Mapping a minibinder onto the helix and loop face of a bacterial glutaredoxin

The binder covers a mostly greasy surface of the target, built from one helix and the loops beside it, with lysines along one edge and acidic side chains near the other. The target is a glutaredoxin from bacteria, one of a family of small proteins that carry out thiol redox chemistry. Nothing described here has been made or tested in a laboratory: the structures are models, and the effects on binding are predictions.

Target sequence: MKVNVIGSHLCTDTLYALVKLKDKKIEVEFEDISSSFPSLKAFLKARENNPIYNNVKKNGGIGIPFFTLEDGTRTFELDEVLKKIMED
Starting binder, a 94-residue minibinder: SEARELLEELREMIRERIEQGEFSEEDGEVLLTFVDIMGYQYESDPRFRRAFRERPDEFLEMAEAAFAGEDLEPDDRRAGRFLLEMMTILVRNL

The two are predicted to dock like this:
């Protein structure tokens, strides 16, 4: 199973998620929004245009980590990702 | 608070550089949004505050990575250099 993680190496929740996922037999693809200005710009433009971020934007948060699984699951919740991995 | 005053000062710096033509309006808005997100995270997340205070070099490494990107277009590199300047100011004053 492959999991895509959009986050930042400076985000505590992102780091926790990467550690928890590394202990599983899965492929993790990490997109670090803090790796360059173009990466940050691309993330913020996508965040502006995607309704899944509406509550995040309303609350003033960044919206990371963000998980996408091969089955099309998109979630901010690491627990949901871990449940799906255990079911596989 | 001291953090709030510093963040507002950074916003004014960004607005001034937009007015001077140093940043496009789009890039300036990205920088302003980042400052807002940083401010919210700093004020609302004790883990972020602790990491910022105890491991400031990690935040500077992020800013340096953005600045050191040799494949970046000149406009992106200029915005990244300003981001490094902002992070340096934050690390030194928070």
């Amino acid at each position: 199973m492959k999991v895509n993680v959009i986050g930042s190496h400076l985000c505590t929740d992102t780091l926790y998620a990467l550690v928890k996922l590394k202990d599983k037999k899965i492929e993790v693809e990490f997109e670090d929004i803090s790796s360059s200005f173009p990466s940050l710009k691309a993330f913020l433009k996508a965040r502006e245009n995607n309704p899944i971020y509406n509550n995040v934007k309303k609350n003033g948060g960044i919206g990371i980590p963000f998980f996408t699984l091969e089955d099309g699951t998109r979630t901010f919740e690491l627990d949901e990702v871990l449940k799906k991995i255990m079911e596989d | 608070s001291e953090a709030r005053e510093l963040l507002e000062e950074l916003r004014e710096m960004i607005r001034e550089r937009i007015e001077q033509g140093e940043f496009s309006e789009e890039d300036g808005e990205v920088l302003l949004t980042f400052v807002d997100i940083m401010g919210y995270q700093y004020e609302s997340d004790p883990r972020f505050r602790r990491a910022f205070r105890e491991r400031p070099d990690e935040f500077l490494e992020m800013a340096e990575a953005a600045f050191a990107g040799e494949d970046l277009e000149p406009d992106d590199r200029r915005a990244g250099r300003f981001l490094l300047e902002m992070m340096t100011i934050l690390v030194r004053n928070l």

In the starting model, the binder's second helix does much of the work. Its Val30 and Leu31 lie against target Phe37, Phe34 meets target Leu40, and Ile37 meets target Ile62. Asp27 touches Phe37 and forms a salt bridge with target Lys41, while Tyr40 hydrogen-bonds to the backbone of target Asn59. Farther along, binder Arg47 pairs with target Asp13, and Phe59 and Met62 on helix 4 cover target Leu10. Each mutant below is compared with the template, meaning the best design so far.

The first mutant has threonine in place of Met62. Predicted binding is about unchanged, and the template stays as it was. Met62, on helix 4, touches target His9, Leu10 and Ser34; Thr62 keeps the first two and loses Ser34. The smaller side chain probably still covers enough of this spot to serve equally well.

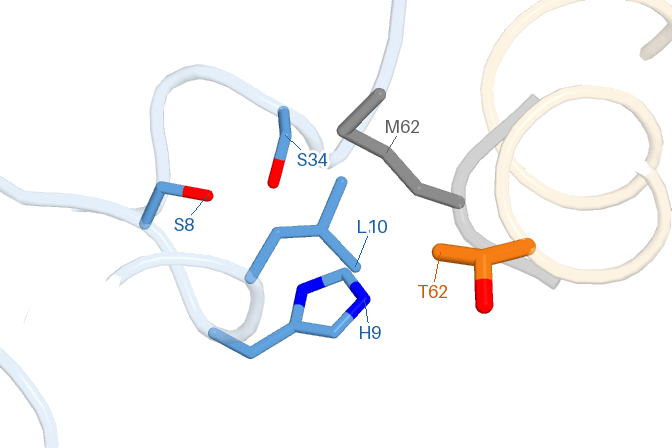
Close-up of threonine in place of Met62, with target His9, Leu10 and Ser34; the old side chain is gray, the new one orange and the target's residues blue. These views use one predicted model apiece and draw its polar contacts as dashes; some don't hold up in repeat predictions, and the text doesn't count them.

The next mutant combines four substitutions: isoleucine in place of Phe34, serine in place of Ile37, glutamate in place of Tyr40 and phenylalanine in place of Asp76. It falls far behind the template in the prediction and is dropped. The model does not settle on a reliable placement, so no new contacts can be read. At stake are Phe34 on target Leu40, Ile37 on Ile62, Tyr40 on Asn59 and Gly60, and Asp76 on Phe37 and Pro38. Polar serine is probably a poor partner for greasy Ile62, though the four effects cannot be separated.

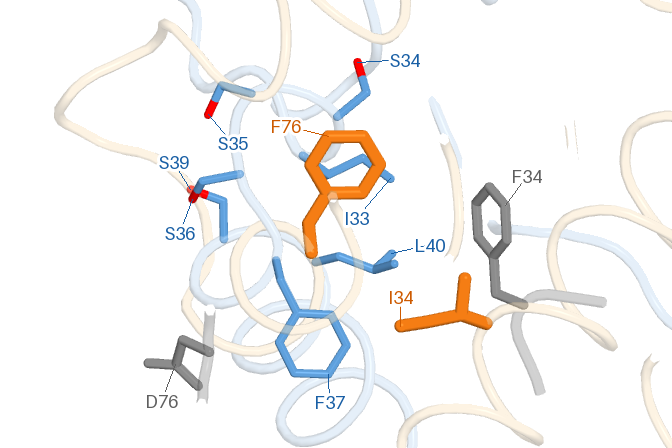
Close-up of phenylalanine in place of Asp76 and isoleucine in place of Phe34, laid onto the earlier design's pose, with target Phe37 and Leu40.

Another four-part mutant carries glutamate in place of Asp27, leucine in place of Val30, asparagine in place of Arg47 and glutamate in place of Asp76. Predicted binding is far weaker, and the template is kept. Again the binder has no dependable position in the model. In the template, Asp27 and Val30 sit over target Phe37 and Lys41, Asp76 touches Phe37 and Pro38, and binder Arg47 holds target Asp13. Uncharged Asn47 cannot form that salt bridge, which may be part of the loss.

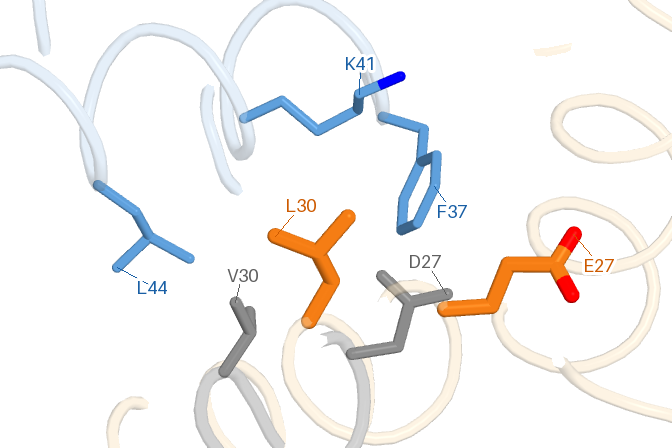
Close-up of leucine in place of Val30 and glutamate in place of Asp27, with target Phe37, Lys41 and Leu44.

Next come arginine in place of Asp27, lysine in place of Phe34, leucine in place of Tyr40 and leucine in place of Glu58. This mutant is also predicted to bind far more weakly, so the template does not change. Its placement is too uncertain to show what the new side chains touch. Asp27 pairs with target Lys41, and Phe34 lies on target Leu40; Glu58 makes only slight contact with His9 and Leu10. Arg27 would probably set a positive charge near that lysine, but the other substitutions may matter as much.

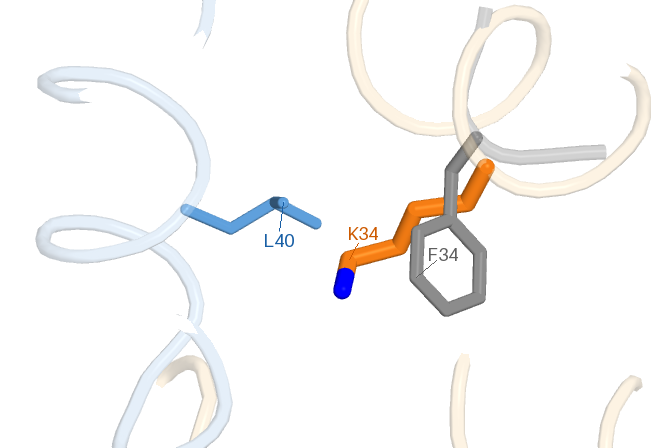
Close-up of lysine in place of Phe34, laid onto the earlier design's pose, with target Leu40.

A single substitution follows, asparagine in place of Asp27. Predicted binding is stronger, and this mutant becomes the template. Asn27 still lies against target Phe37 but no longer has the salt bridge with Lys41. The whole binder shifts: Glu26 loses its salt bridge with target Lys45, and Tyr40 its hydrogen bond to the Asn59 backbone. In exchange, Val30 reaches target Leu40, Phe34 reaches Ile33, and Glu70 hydrogen-bonds to Ser36. These gains may outweigh the lost pairings, though the contacts alone do not prove it.

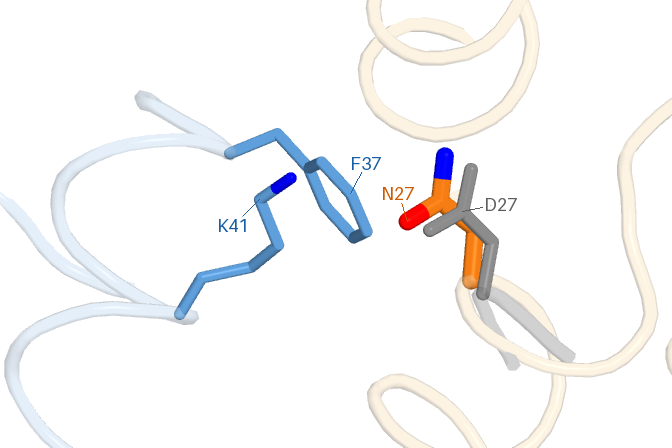
Close-up of asparagine in place of Asp27, with the old binder laid onto the new pose and target Phe37 and Lys41 shown.

The following mutant puts aspartate in place of Val30 and arginine in place of Met62. It comes out ahead in the prediction, and both substitutions carry forward. Val30 lay on target Phe37, Leu40 and Lys41; Asp30 keeps Phe37 and adds Leu44. Met62 had no steady contact in the shifted pose, whereas Arg62 touches target His9 and hydrogen-bonds to it. Leu83 also gains target Ser36. A negative charge near Lys41 is plausibly welcome, but the pair was tried together, so neither substitution can claim the gain.

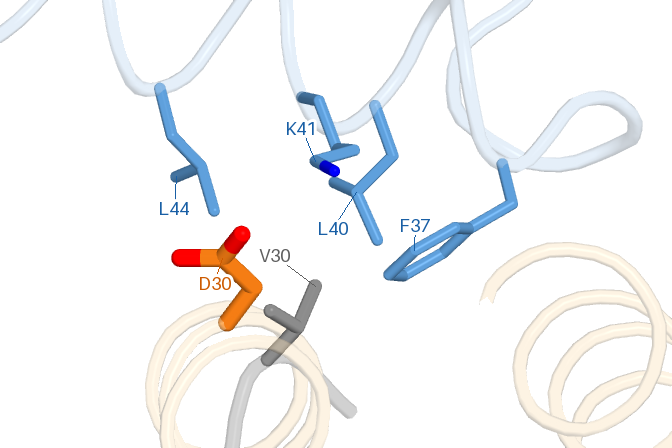
Close-up of aspartate in place of Val30, with target Phe37, Leu40, Lys41 and Leu44.

Now leucine stands in place of Phe59, glutamate in place of Arg62, phenylalanine in place of Leu72 and phenylalanine in place of Leu83. Predicted binding is far weaker, and the template holds. Many contacts survive: Leu59 touches target His9 and Leu10, Phe72 stays on Pro38, and Phe83 even spreads to Ser34 and Ser35. Elsewhere, Asp30 loses Phe37 and Phe34 loses Ile33. Glu62 still hydrogen-bonds to His9 but lies near target Asp32, and that meeting of like charges is one likely contributor.

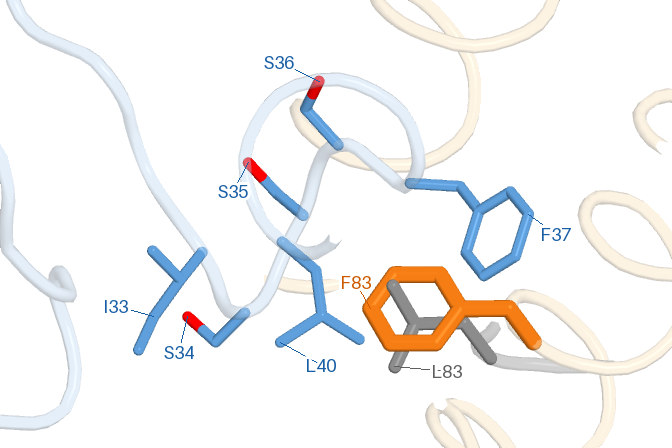
Close-up of phenylalanine in place of Leu83, with target Ser34, Ser35, Ser36, Phe37 and Leu40.

In the next mutant, phenylalanine takes the place of Leu31, tyrosine of Phe34, leucine of Ile37 and tyrosine of Phe59. It ranks far behind the template in predicted binding and is set aside. Phe31 adds target Leu40 to Phe37, and the two tyrosines gain hydrogen bonds, Tyr34 to Ser34 and Tyr59 to the Ser34 backbone. Yet Leu37 and Phe48 both lose target Ile62, and Asp30 loses Phe37. The hydroxyl groups may cost more in greasy surroundings than their new bonds return.

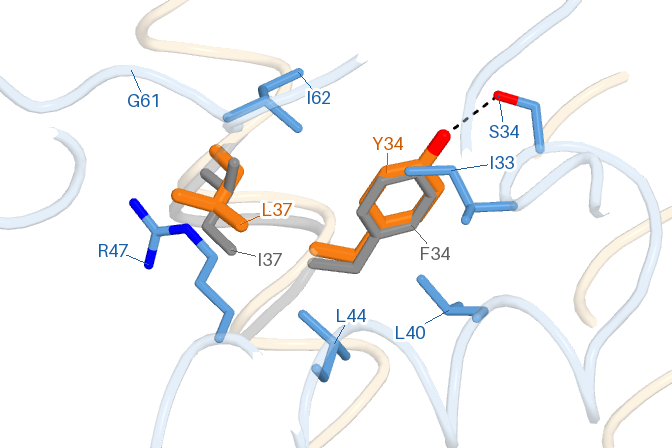
Close-up of leucine in place of Ile37 and tyrosine in place of Phe34, with target Ile33, Ser34, Leu40, Arg47 and Ile62.

Alanine in place of Thr33, arginine in place of Tyr40 and methionine in place of Phe52 make up the next mutant. Predicted binding is stronger, and all three substitutions enter the template. Ala33 keeps its hold on target Leu44. Arg40 has only light contact with Gly60, where Tyr40 lay closer, and Met52 likewise touches Leu10 less than Phe52 did. Phe48 also loses Ile62. The contacts, which mostly thin out, do not explain the improvement.

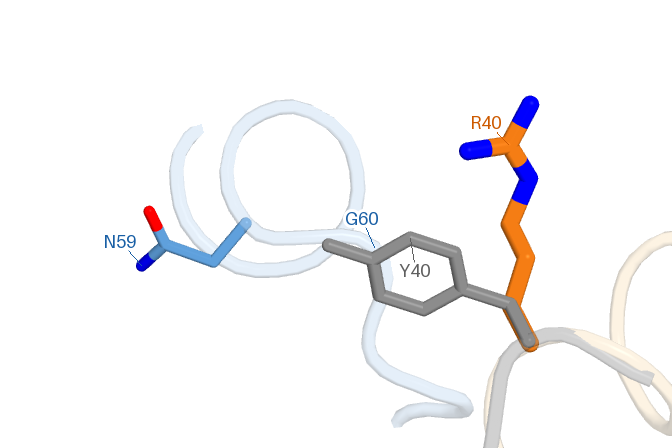
Close-up of arginine in place of Tyr40, with target Asn59 and Gly60.

The next mutant has arginine in place of Ile37, lysine in place of binder Arg47 and leucine in place of Arg62. It is predicted to bind far more weakly, leaving the template unchanged. No trustworthy placement emerges. Ile37 lies against target Arg47 and Ile62, binder Arg47 pairs with target Asp13 and hydrogen-bonds to Thr12, and Arg62 rests on His9. Arg37 would probably bring a positive charge toward the target's own Arg47, a poor match, although the other two substitutions remain possible causes.

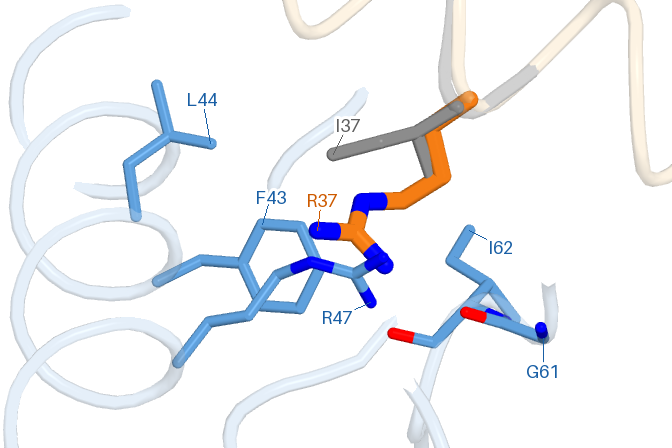
Close-up of arginine in place of Ile37, laid onto the earlier design's pose, with target Phe43, Leu44, Arg47 and Ile62.

Tyrosine in place of Phe34 is now tried alone. The mutant comes out behind the template in the prediction, and Phe34 stays. Tyr34 keeps target Ile33, Ser34 and Leu40 and gains a hydrogen bond to Ser34, while Glu70 loses its contact with Ser36. Since the greasy contacts persist, the likely cost is the polar hydroxyl itself, which one added hydrogen bond does not seem to repay.

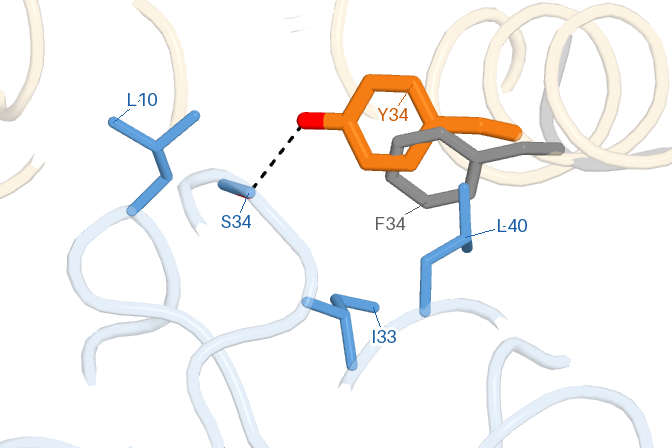
Close-up of tyrosine in place of Phe34, with target Ile33, Ser34 and Leu40.

Leucine in place of Ala3, valine in place of Phe59, glycine in place of Ala63 and alanine in place of Gly80 come next. Predicted binding is stronger, and the template takes on all four. Leu3 has no steady target contact, and Val59 and Gly63 touch the target less than their predecessors. Ala80, however, now lies on target Phe37, where its small greasy side chain probably helps. Ile37 gains Phe43, and Arg55 hydrogen-bonds to the His9 backbone. Binder Arg47 exchanges its salt bridge with Asp13 for contact with Thr12. No single substitution can be credited.

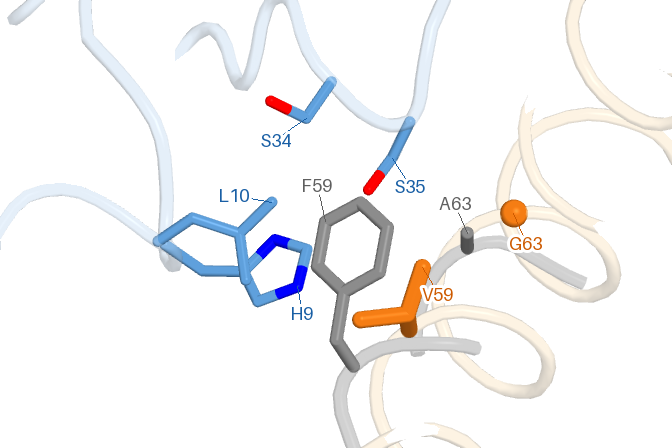
Close-up of valine in place of Phe59 and glycine in place of Ala63, with target His9, Leu10, Ser34 and Ser35.

Another mutant pairs histidine in place of Glu58 with leucine in place of Ala80. It drops far behind in the prediction, and the template stands. The model gives no firm position for either new side chain. Glu58 only grazes target His9, while Ala80 lies directly on Phe37. Leucine's extra bulk may crowd that contact, though histidine could share the blame.

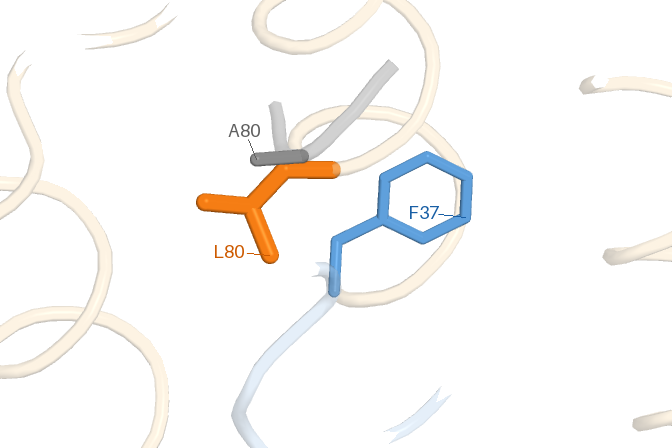
Close-up of leucine in place of Ala80, with target Phe37.

The same leucine in place of Ala80 returns with glycine in place of Ser24, arginine in place of Glu25 and alanine in place of binder Arg47. Predicted binding is again far weaker, and nothing carries forward. The placement is unreliable here too. Ser24 and Glu25 have no steady target contact to lose, whereas Arg47 touches target Thr12 and Ala80 touches Phe37. Crowding by Leu80 remains a plausible reason, but the loss of Arg47 is equally open.

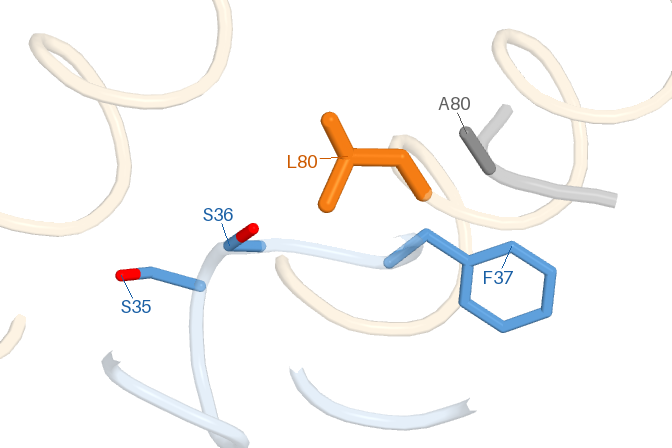
Close-up of leucine in place of Ala80, with target Ser35, Ser36 and Phe37.

Next, glutamate is placed in place of binder Arg47 and leucine in place of Arg62. The mutant is predicted to bind more weakly, so the template is retained. Glu47 still touches target Thr12 and adds Leu15, and Leu62 still covers His9. Arg40 gains Ile62, but Ala51 loses Leu10 and Leu83 loses Ser36. Both substitutions remove a positive charge from a side of the binder that faces target Asp13 and Asp32, which probably hurts.

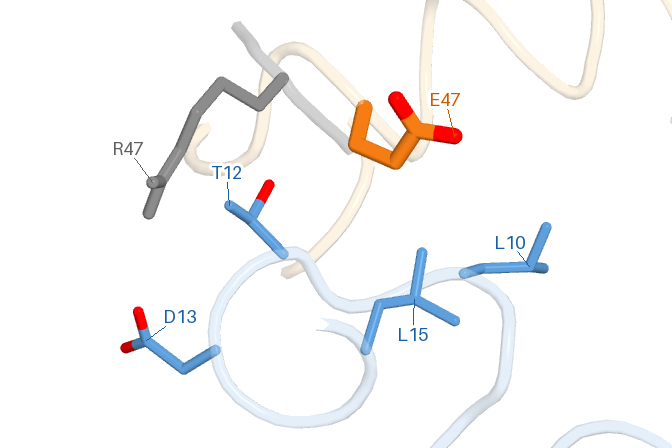
Close-up of glutamate in place of binder Arg47, with target Thr12, Asp13 and Leu15.

Asparagine in place of Gln41, histidine in place of Glu58, histidine in place of Arg62 and isoleucine in place of Leu83 form the next mutant. It lands far behind the template in predicted binding and is not kept. Asn41 stays on target Ile62, and His62 even gains hydrogen bonds to Asp32 and Ser35. But Ile83 loses Ser36, Ala66 loses Ser36, Ala80 loses Phe37, and Arg55 loses its hydrogen bond to the His9 backbone. Those scattered losses may outweigh the gains at His62.

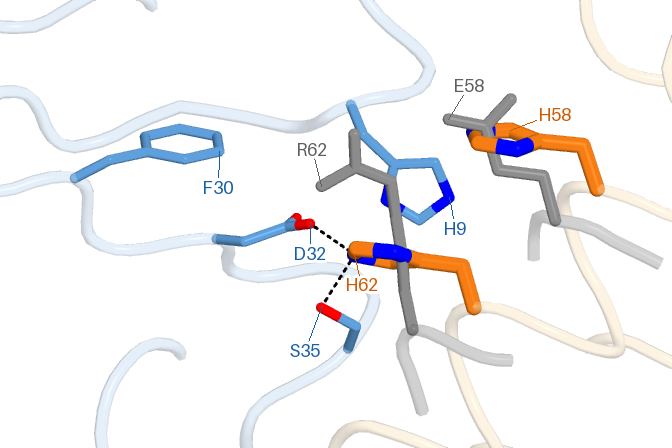
Close-up of histidine in place of Arg62 and histidine in place of Glu58, with target His9, Asp32 and Ser35.

The best design overall is therefore the mutant that brought in Leu3, Val59, Gly63 and Ala80, on top of Asn27, Asp30, Ala33, Arg40, Met52 and Arg62. Its predicted binding is far stronger than the starting design's, and its modelled interface is confident.

Final binder: SELRELLEELREMIRERIEQGEFSEENGEDLLAFVDIMGRQYESDPRFRRAMRERPDEVLERGEAAFAGEDLEPDDRRAARFLLEMMTILVRNL

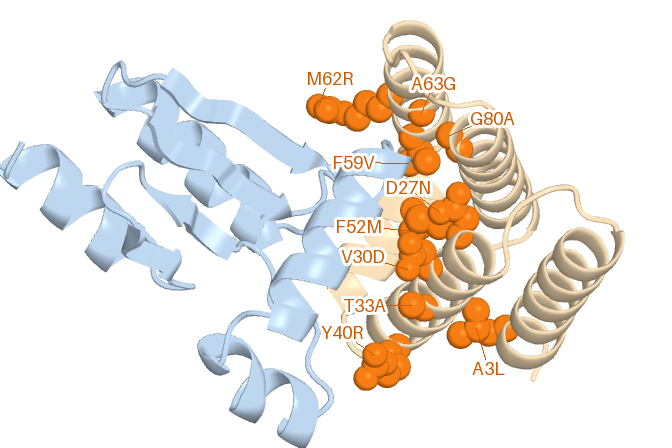
The whole final complex, with the target pale blue, the binder pale orange and the side chains that differ from the start shown as orange spheres.

What this target wants, as far as the predictions show, is a greasy helix over Phe37, Leu40 and Ile62, with charges matched around it. Position 34 favors phenylalanine: tyrosine loses even on its own. Position 37 seems to want isoleucine, since serine, leucine and arginine all appear only in losing mutants. Leu31 and Leu83 also look best left alone, though their replacements were never tested singly.

Near Lys41, position 27 favors asparagine over aspartate, the clearest single gain, and position 30 accepts aspartate, which forms a salt bridge with that lysine in the final model. Position 80, against Phe37, suits small alanine, and leucine there is best avoided. Arginine is the favored choice at position 62, beside His9 and Asp32, and at binder position 47, beside Thr12; every replacement of either arginine came in a losing mutant, always with company. The predictions also favor caution with hydrogen bonds: several losing mutants gained them, so a new one is no substitute for a good greasy fit.